Side-chain substitutions in a minibinder against an ASCH domain-containing protein

The target was an ASCH domain-containing protein from Edwardsiella.

Target sequence: MAHTLIFSEALKTAILDGCKTVTRRPIKSACTRSVIKSDQWYWETAFKTMTTLPLPERDCELVIAANTPVLIKASQAFMISRCPHGNAGDLIELATRRADQSVTPFARAELKAIAIELLHDITDHAAIAEGMPPDTPREHFRCIWDGFYHYTPYSWRWNPAVWVLQFAPTEILAEAHR

Starting binder sequence: GEEGIEVILSGGPPAVVASMAESLRKRPEVKSVRVFRENGNDVIYIEFEPDASFNEVKDIAIEAYRKAERDNQ

Here is the predicted structure of the unmutated complex.
Amino acid sequence: MAHTLIFSEALKTAILDGCKTVTRRPIKSACTRSVIKSDQWYWETAFKTMTTLPLPERDCELVIAANTPVLIKASQAFMISRCPHGNAGDLIELATRRADQSVTPFARAELKAIAIELLHDITDHAAIAEGMPPDTPREHFRCIWDGFYHYTPYSWRWNPAVWVLQFAPTEILAEAHR
Amino acid sequence: GEEGIEVILSGGPPAVVASMAESLRKRPEVKSVRVFRENGNDVIYIEFEPDASFNEVKDIAIEAYRKAERDNQ
Repeated sequence: MAHTLIFSEALKTAILDGCKTVTRRPIKSACTRSVIKSDQWYWETAFKTMTTLPLPERDCELVIAANTPVLIKASQAFMISRCPHGNAGDLIELATRRADQSVTPFARAELKAIAIELLHDITDHAAIAEGMPPDTPREHFRCIWDGFYHYTPYSWRWNPAVWVLQFAPTEILAEAHR
Repeated sequence: GEEGIEVILSGGPPAVVASMAESLRKRPEVKSVRVFRENGNDVIYIEFEPDASFNEVKDIAIEAYRKAERDNQ
């Protein structure tokens, strides 16, 4: 069962040029009621996560979005084993999405490693590996990130937890692209 | 190794805890459910089948809680 990662045309170019070897994806919640109150509730959840049980401790405490009396604890190993983007060693598909919503694969890759980080902990070195120019790479990454997530609970300002997916292309696919 | 999560309920009524555990045990994604008390809280430890993603695991736990809460008002 192959997983697919979708990239913009610019990030596709960075991958094909060998500049981008890692991609960050938000750890998403399916709690739609909490998302509707997102500015306050998302912020409180992210803030409590940062102040109560900071990543990357052995056991992560993931607070349910919303002011509920329920606390969920899961280890990092458990979370990584359940990553929706696959497992380390998997062959995955790298693709773009066209305006008609069709998915166009451009490469196959090995998923080399999965980690969990808070978004703001991205280093300059890691931002360069995300395909950012080496002058002010974290600032470039912030701009690209919010280009995708600005009006979501996963915007940069909320410092969301992210899957950090390291990958290596194994095959470049022929495609009609202009 | 560890194939589960802990759900910690601060001040949850016993009926809600029991109802939550019962509904979780019926889920095909759920391998086992253990209920115990620790530090004055009720704890539900849920083991999941290997193919449930982390988002699915969270959603199952949250929905079970919210259903139990609705059913015991």

All structures and binding outcomes described here came from computation, and none was measured.

Trial 1. The starting binder, the first template, received p.Ile5Gln and p.Phe54Asp, and computed binding fell sharply. In strand 1, Ile5 had rested against target Ile72 and Phe78, while Phe54 in helix 2 had nestled among target Ile27, Phe78, Met79, Arg82 and Trp163. The variant could not be placed reliably. Polar groups probably suited these largely hydrophobic surfaces poorly, although neither substitution was tested alone.

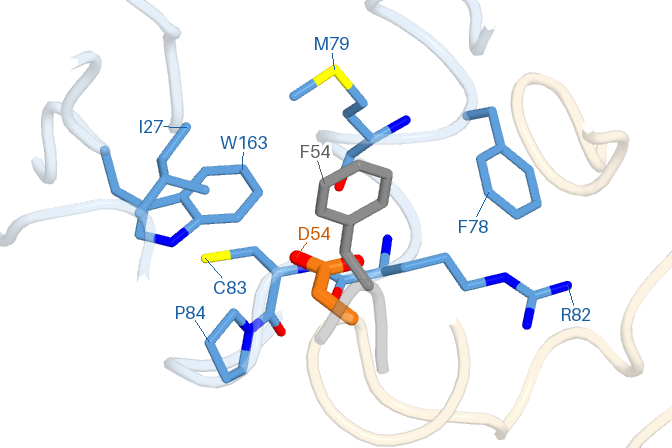
Binder p.Phe54Asp overlaid on the template's pose, with the old side chain gray, the new one orange and target residues, including Phe78, Met79 and Trp163, blue. The close-ups each come from a single predicted structure, whose polar contacts are dashed; the text follows the consensus of the predictions, so the two can differ.

Trial 2. Pairing p.Val7Trp with p.Phe54Trp sent computed binding far down. Val7 in strand 1 had only grazed target Val70, Leu71 and Ile72, whereas binder Phe54 had been closely surrounded. No dependable binding arrangement emerged. Tryptophan may have been too bulky at either position or both.

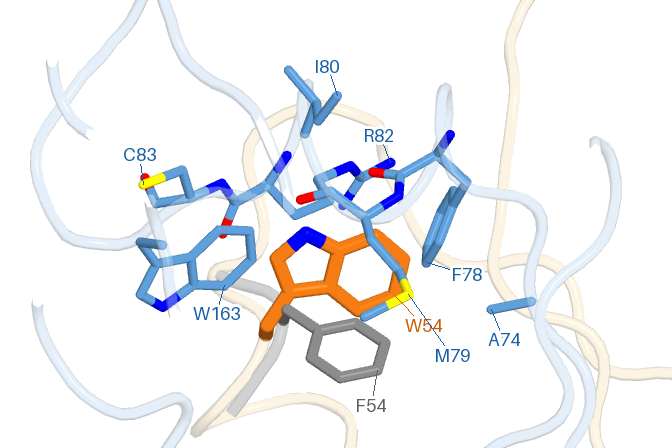
Binder p.Phe54Trp overlaid on the template's pose, near target Phe78, Met79 and Trp163.

Trial 3. With p.Gly4Ile and p.Asn55Arg, computed binding dropped steeply. Gly4 in strand 1 had lightly touched target Phe78, and Asn55 in helix 2 had hydrogen-bonded to the backbone of target Lys28. Crowding in the strand or loss of that bond could have contributed, but the variant's placement was too uncertain to tell.

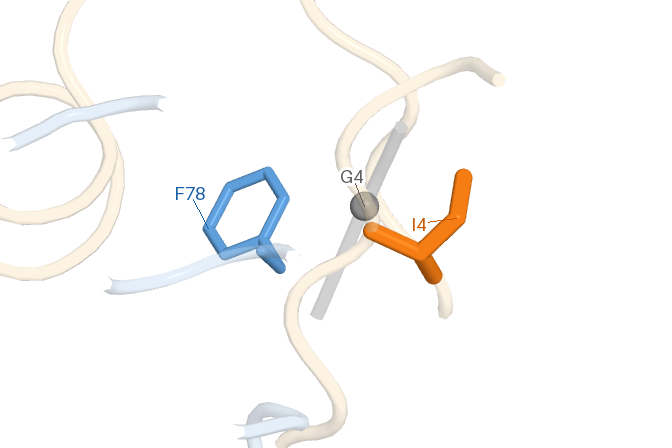
Binder p.Gly4Ile overlaid on the template's pose, beside target Phe78.

Trial 4. The substitutions p.Ala52Val and p.Asp59Leu raised computed binding greatly. In a binder loop, Val52 kept alanine's backbone hydrogen bond to target Arg82. In helix 2, Leu59 only brushed target Ala30, which aspartate had both packed against and hydrogen-bonded. Binder Asn55 lost its bond to target Lys28, but binder Phe54 gained target Ala74, and binder Ile62 gained target Ala30 and Ile72. The helix may have settled into better hydrophobic packing, though neither substitution could be credited alone. Both entered the template.

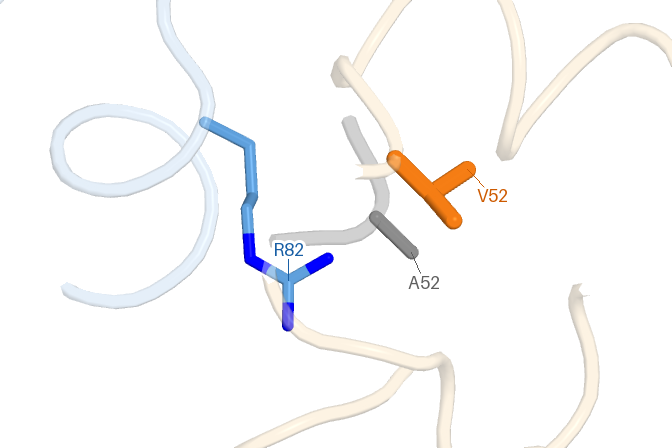
Binder p.Ala52Val beside target Arg82.

Trial 5. After p.Leu59Ser, computed binding went down. Serine made no lasting target contact, and the binder shifted: its Phe54 lost target Ala74 and Phe78, and its Ile62 lost target Ile72. Leucine, which was retained, apparently supported the helix's packing despite its own faint contact with target Ala30.

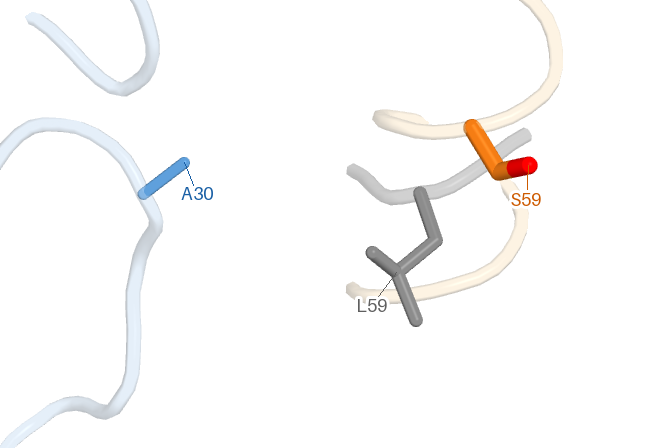
Binder p.Leu59Ser beside target Ala30.

Trial 6. With p.Lys58Val, computed binding went up. In helix 2, lysine had formed a salt bridge with target Glu44 and a hydrogen bond to the backbone of target Lys28. Valine instead lay against target Ser29 and Ile72, while binder Phe54 reached target Trp43 and binder Ile62 reached target Thr45. Compact nonpolar packing seemed to outweigh the polar links, which must compete with water. This variant became the template.

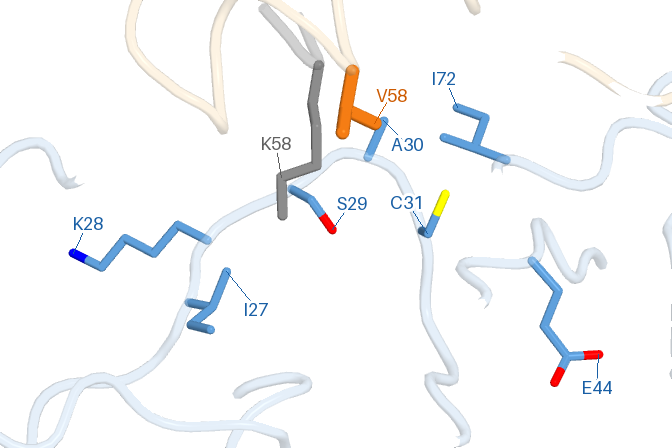
Binder p.Lys58Val with target Lys28, Ser29, Glu44 and Ile72.

Trial 7. The substitution p.Phe54Leu lowered computed binding. Leucine still met target Trp43 and Met79 but gave up Ile27, Ala74, Phe78, Arg82 and Trp163, along with the backbone bond to Arg82. Hydrophobicity alone seemed insufficient, since this pocket was more fully engaged by the broad phenyl ring.

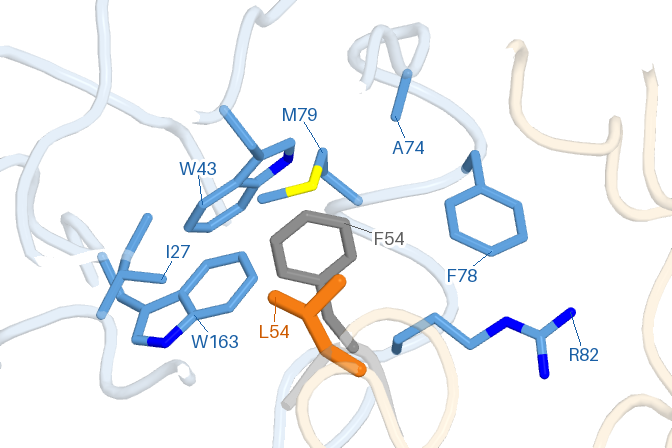
Binder p.Phe54Leu among target Trp43, Phe78, Met79 and Trp163.

Trial 8. On introducing p.Phe48Gln, computed binding fell a long way. Phe48 in strand 3 had hydrogen-bonded to target Arg82 through its backbone, whereas glutamine leaned on target Phe78 and Arg82 without that bond. Binder Ser53 also lost target Pro84, and binder Phe54 lost target Ile27 and Ala74. The ring at position 48 may have braced the binder so that the following loop and helix fitted the target.

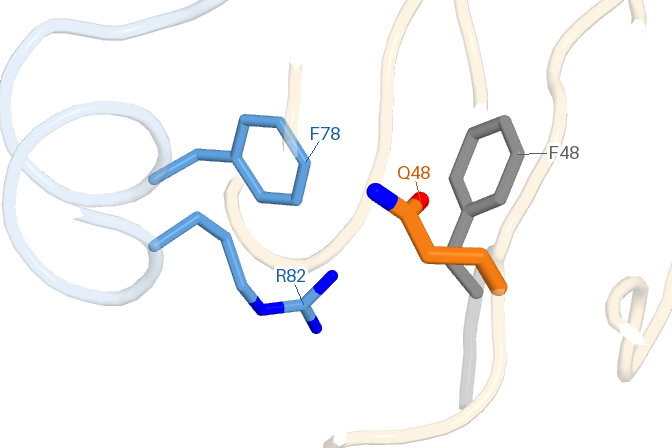
Binder p.Phe48Gln near target Phe78 and Arg82.

Trial 9. Together, p.Val7Asp and p.Ile62Phe cut computed binding severely. Binder Val7 had skimmed target Val70, Leu71 and Ile72, and binder Ile62 had sat against target Ala30 and Thr45. The variant gave no trustworthy complex. A charge beside hydrophobic residues and an oversized ring on helix 2 were both plausible causes.

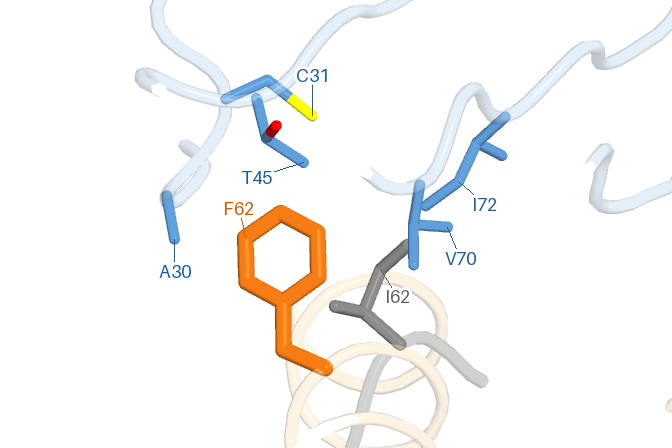
Binder p.Ile62Phe with target Ala30, Thr45 and Ile72.

Trial 10. Following p.Ser53Tyr, computed binding rose. Serine, in the loop before helix 2, had contacted target Pro84, and tyrosine covered target Cys83 as well. Aromatic rings pack well against proline, and the broader contact probably explained the gain. Tyr53 joined the template.

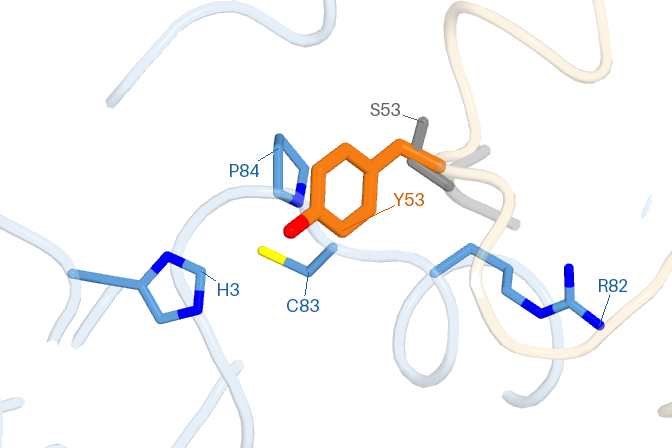
Binder p.Ser53Tyr with target His3, Arg82, Cys83 and Pro84.

Trial 11. The substitution p.Phe48Asn brought computed binding down. Asparagine touched target Phe78 but lacked the backbone hydrogen bond to target Arg82. The decline was smaller than with glutamine, yet both amides suggested that phenylalanine helped position this stretch of binder backbone.

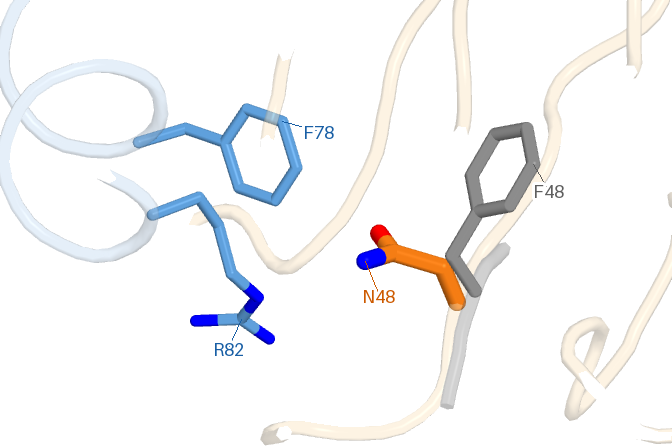
Binder p.Phe48Asn near target Phe78 and Arg82.

Trial 12. With p.Glu6Arg, computed binding plunged. Glu6 in strand 1 had lain against target Lys73 and paired with its backbone. The binder moved, and its Arg6 instead formed backbone bonds with target Cys60 and Leu62 and a salt bridge with target Glu61. Binder Ile5 left target Ile72 and Phe78, and binder Ile8 lost its backbone bond to target Leu71. A positive charge beside target Lys73 may have disfavored the original strand pairing.

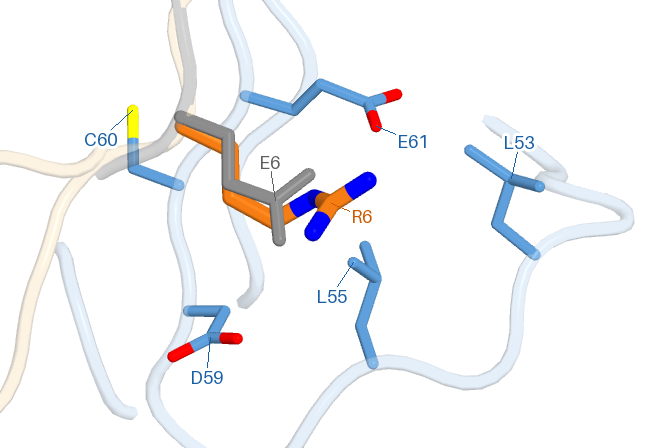
Binder p.Glu6Arg near target Cys60 and Glu61, with the template overlaid on the new pose.

Trial 13. After p.Glu49Asp, computed binding stayed about level. This loop residue kept its backbone hydrogen bond to target Arg82, which presumably did not depend on side-chain length. Binder Leu9 gained contact with target Thr68 without evident benefit, and the template was retained.

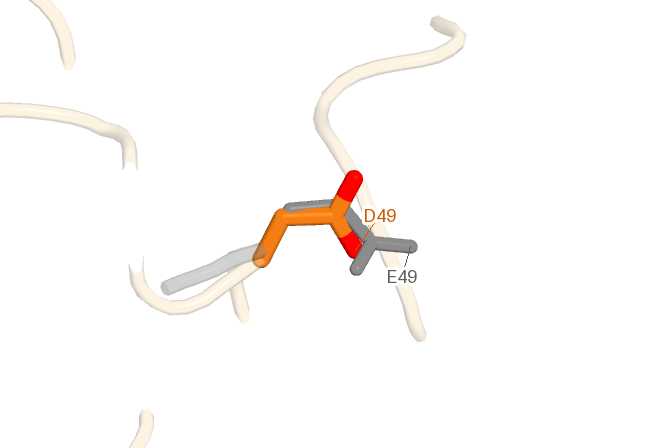
Binder p.Glu49Asp, with no target residue near enough to draw.

Trial 14. The substitution p.Glu49Gln left computed binding essentially unchanged. The backbone bond to target Arg82 persisted, suggesting that the negative charge was dispensable too. The template kept Glu49.

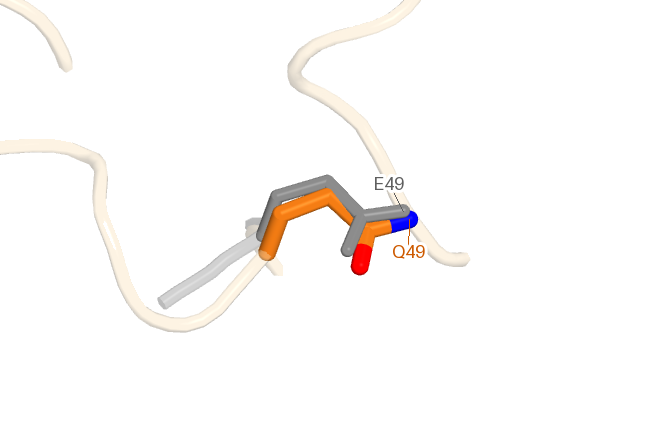
Binder p.Glu49Gln, with no target residue within drawing range.

Trial 15. On its own, p.Gly4Ile drove computed binding far down. Like glycine, isoleucine hardly met target Phe78, but neighboring binder Ile5 lost target Ile72. A branched side chain may have distorted strand 1. This substitution could have sufficed for the decline in trial 3, leaving the effect of p.Asn55Arg unknown.

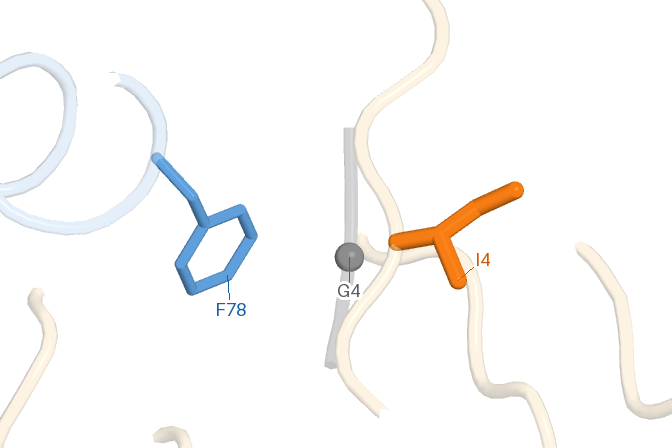
Binder p.Gly4Ile beside target Phe78.

Trial 16. With p.Gly4Phe, computed binding decreased, though less than with isoleucine. Contact with target Phe78 remained marginal, and binder Ile5 gained target Ala74, so the contacts did not explain the decline. Both replacements were consistent with a need for glycine's small size or backbone freedom.

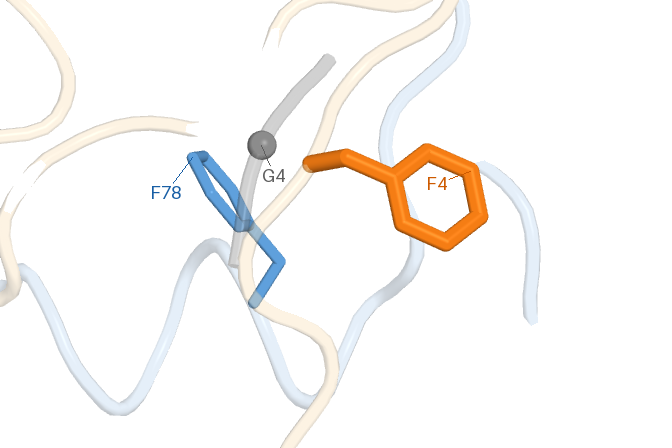
Binder p.Gly4Phe beside target Phe78.

Trial 17. The substitution p.Gly1Ile made little difference to computed binding. Neither residue at the binder's amino terminus held a steady target contact. A salt bridge appeared between binder Glu3 and target Arg82 without apparent advantage, and the template kept Gly1.

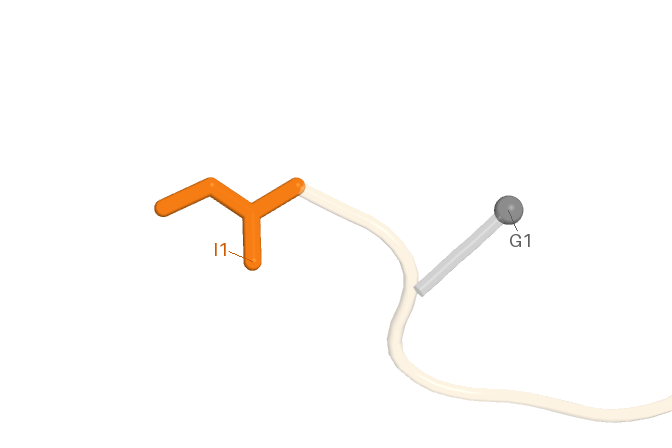
Binder p.Gly1Ile, with the template overlaid on the new pose and no target residue near enough to draw.

The best design overall was the template from trial 10, carrying p.Ala52Val, p.Ser53Tyr, p.Lys58Val and p.Asp59Leu. Its computed binding stood far above that of the start, and its interface was predicted with confidence.

Final binder sequence: GEEGIEVILSGGPPAVVASMAESLRKRPEVKSVRVFRENGNDVIYIEFEPDVYFNEVVLIAIEAYRKAERDNQ

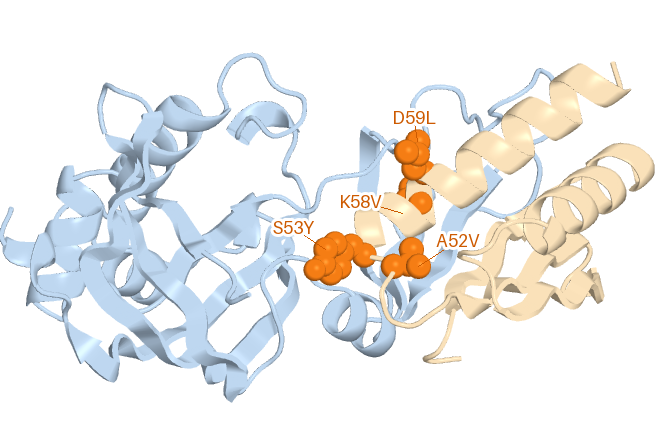
The whole final complex, with the target pale blue, the binder pale orange and side chains differing from the start as orange spheres.

The predictions favored a binder whose strand 1 paired with the target backbone, joining binder Glu6 and Ile8 to target Lys73 and Leu71, flanked by the binder's hydrophobic Ile5 and Leu9. On helix 2, they favored Phe54 in the pocket around target Phe78, Met79 and Trp163, supported by nonpolar binder Val57, Val58, Leu59 and Ile62. An aromatic Tyr53 on the binder suited target Cys83 and Pro84. Target Arg82 was held by the backbones of binder residues 48, 49, 52 and 54, with phenylalanine preferred at 48 and glutamate, aspartate or glutamine accepted at 49.

Among single substitutions in the binder, the predictions argued against bulk at position 4, arginine at 6, amides at 48, leucine at 54 and serine at 59. Glutamine at 5, aspartate or tryptophan at 7 or 54, and phenylalanine at 62 were also suspect, but only on the evidence of paired substitutions.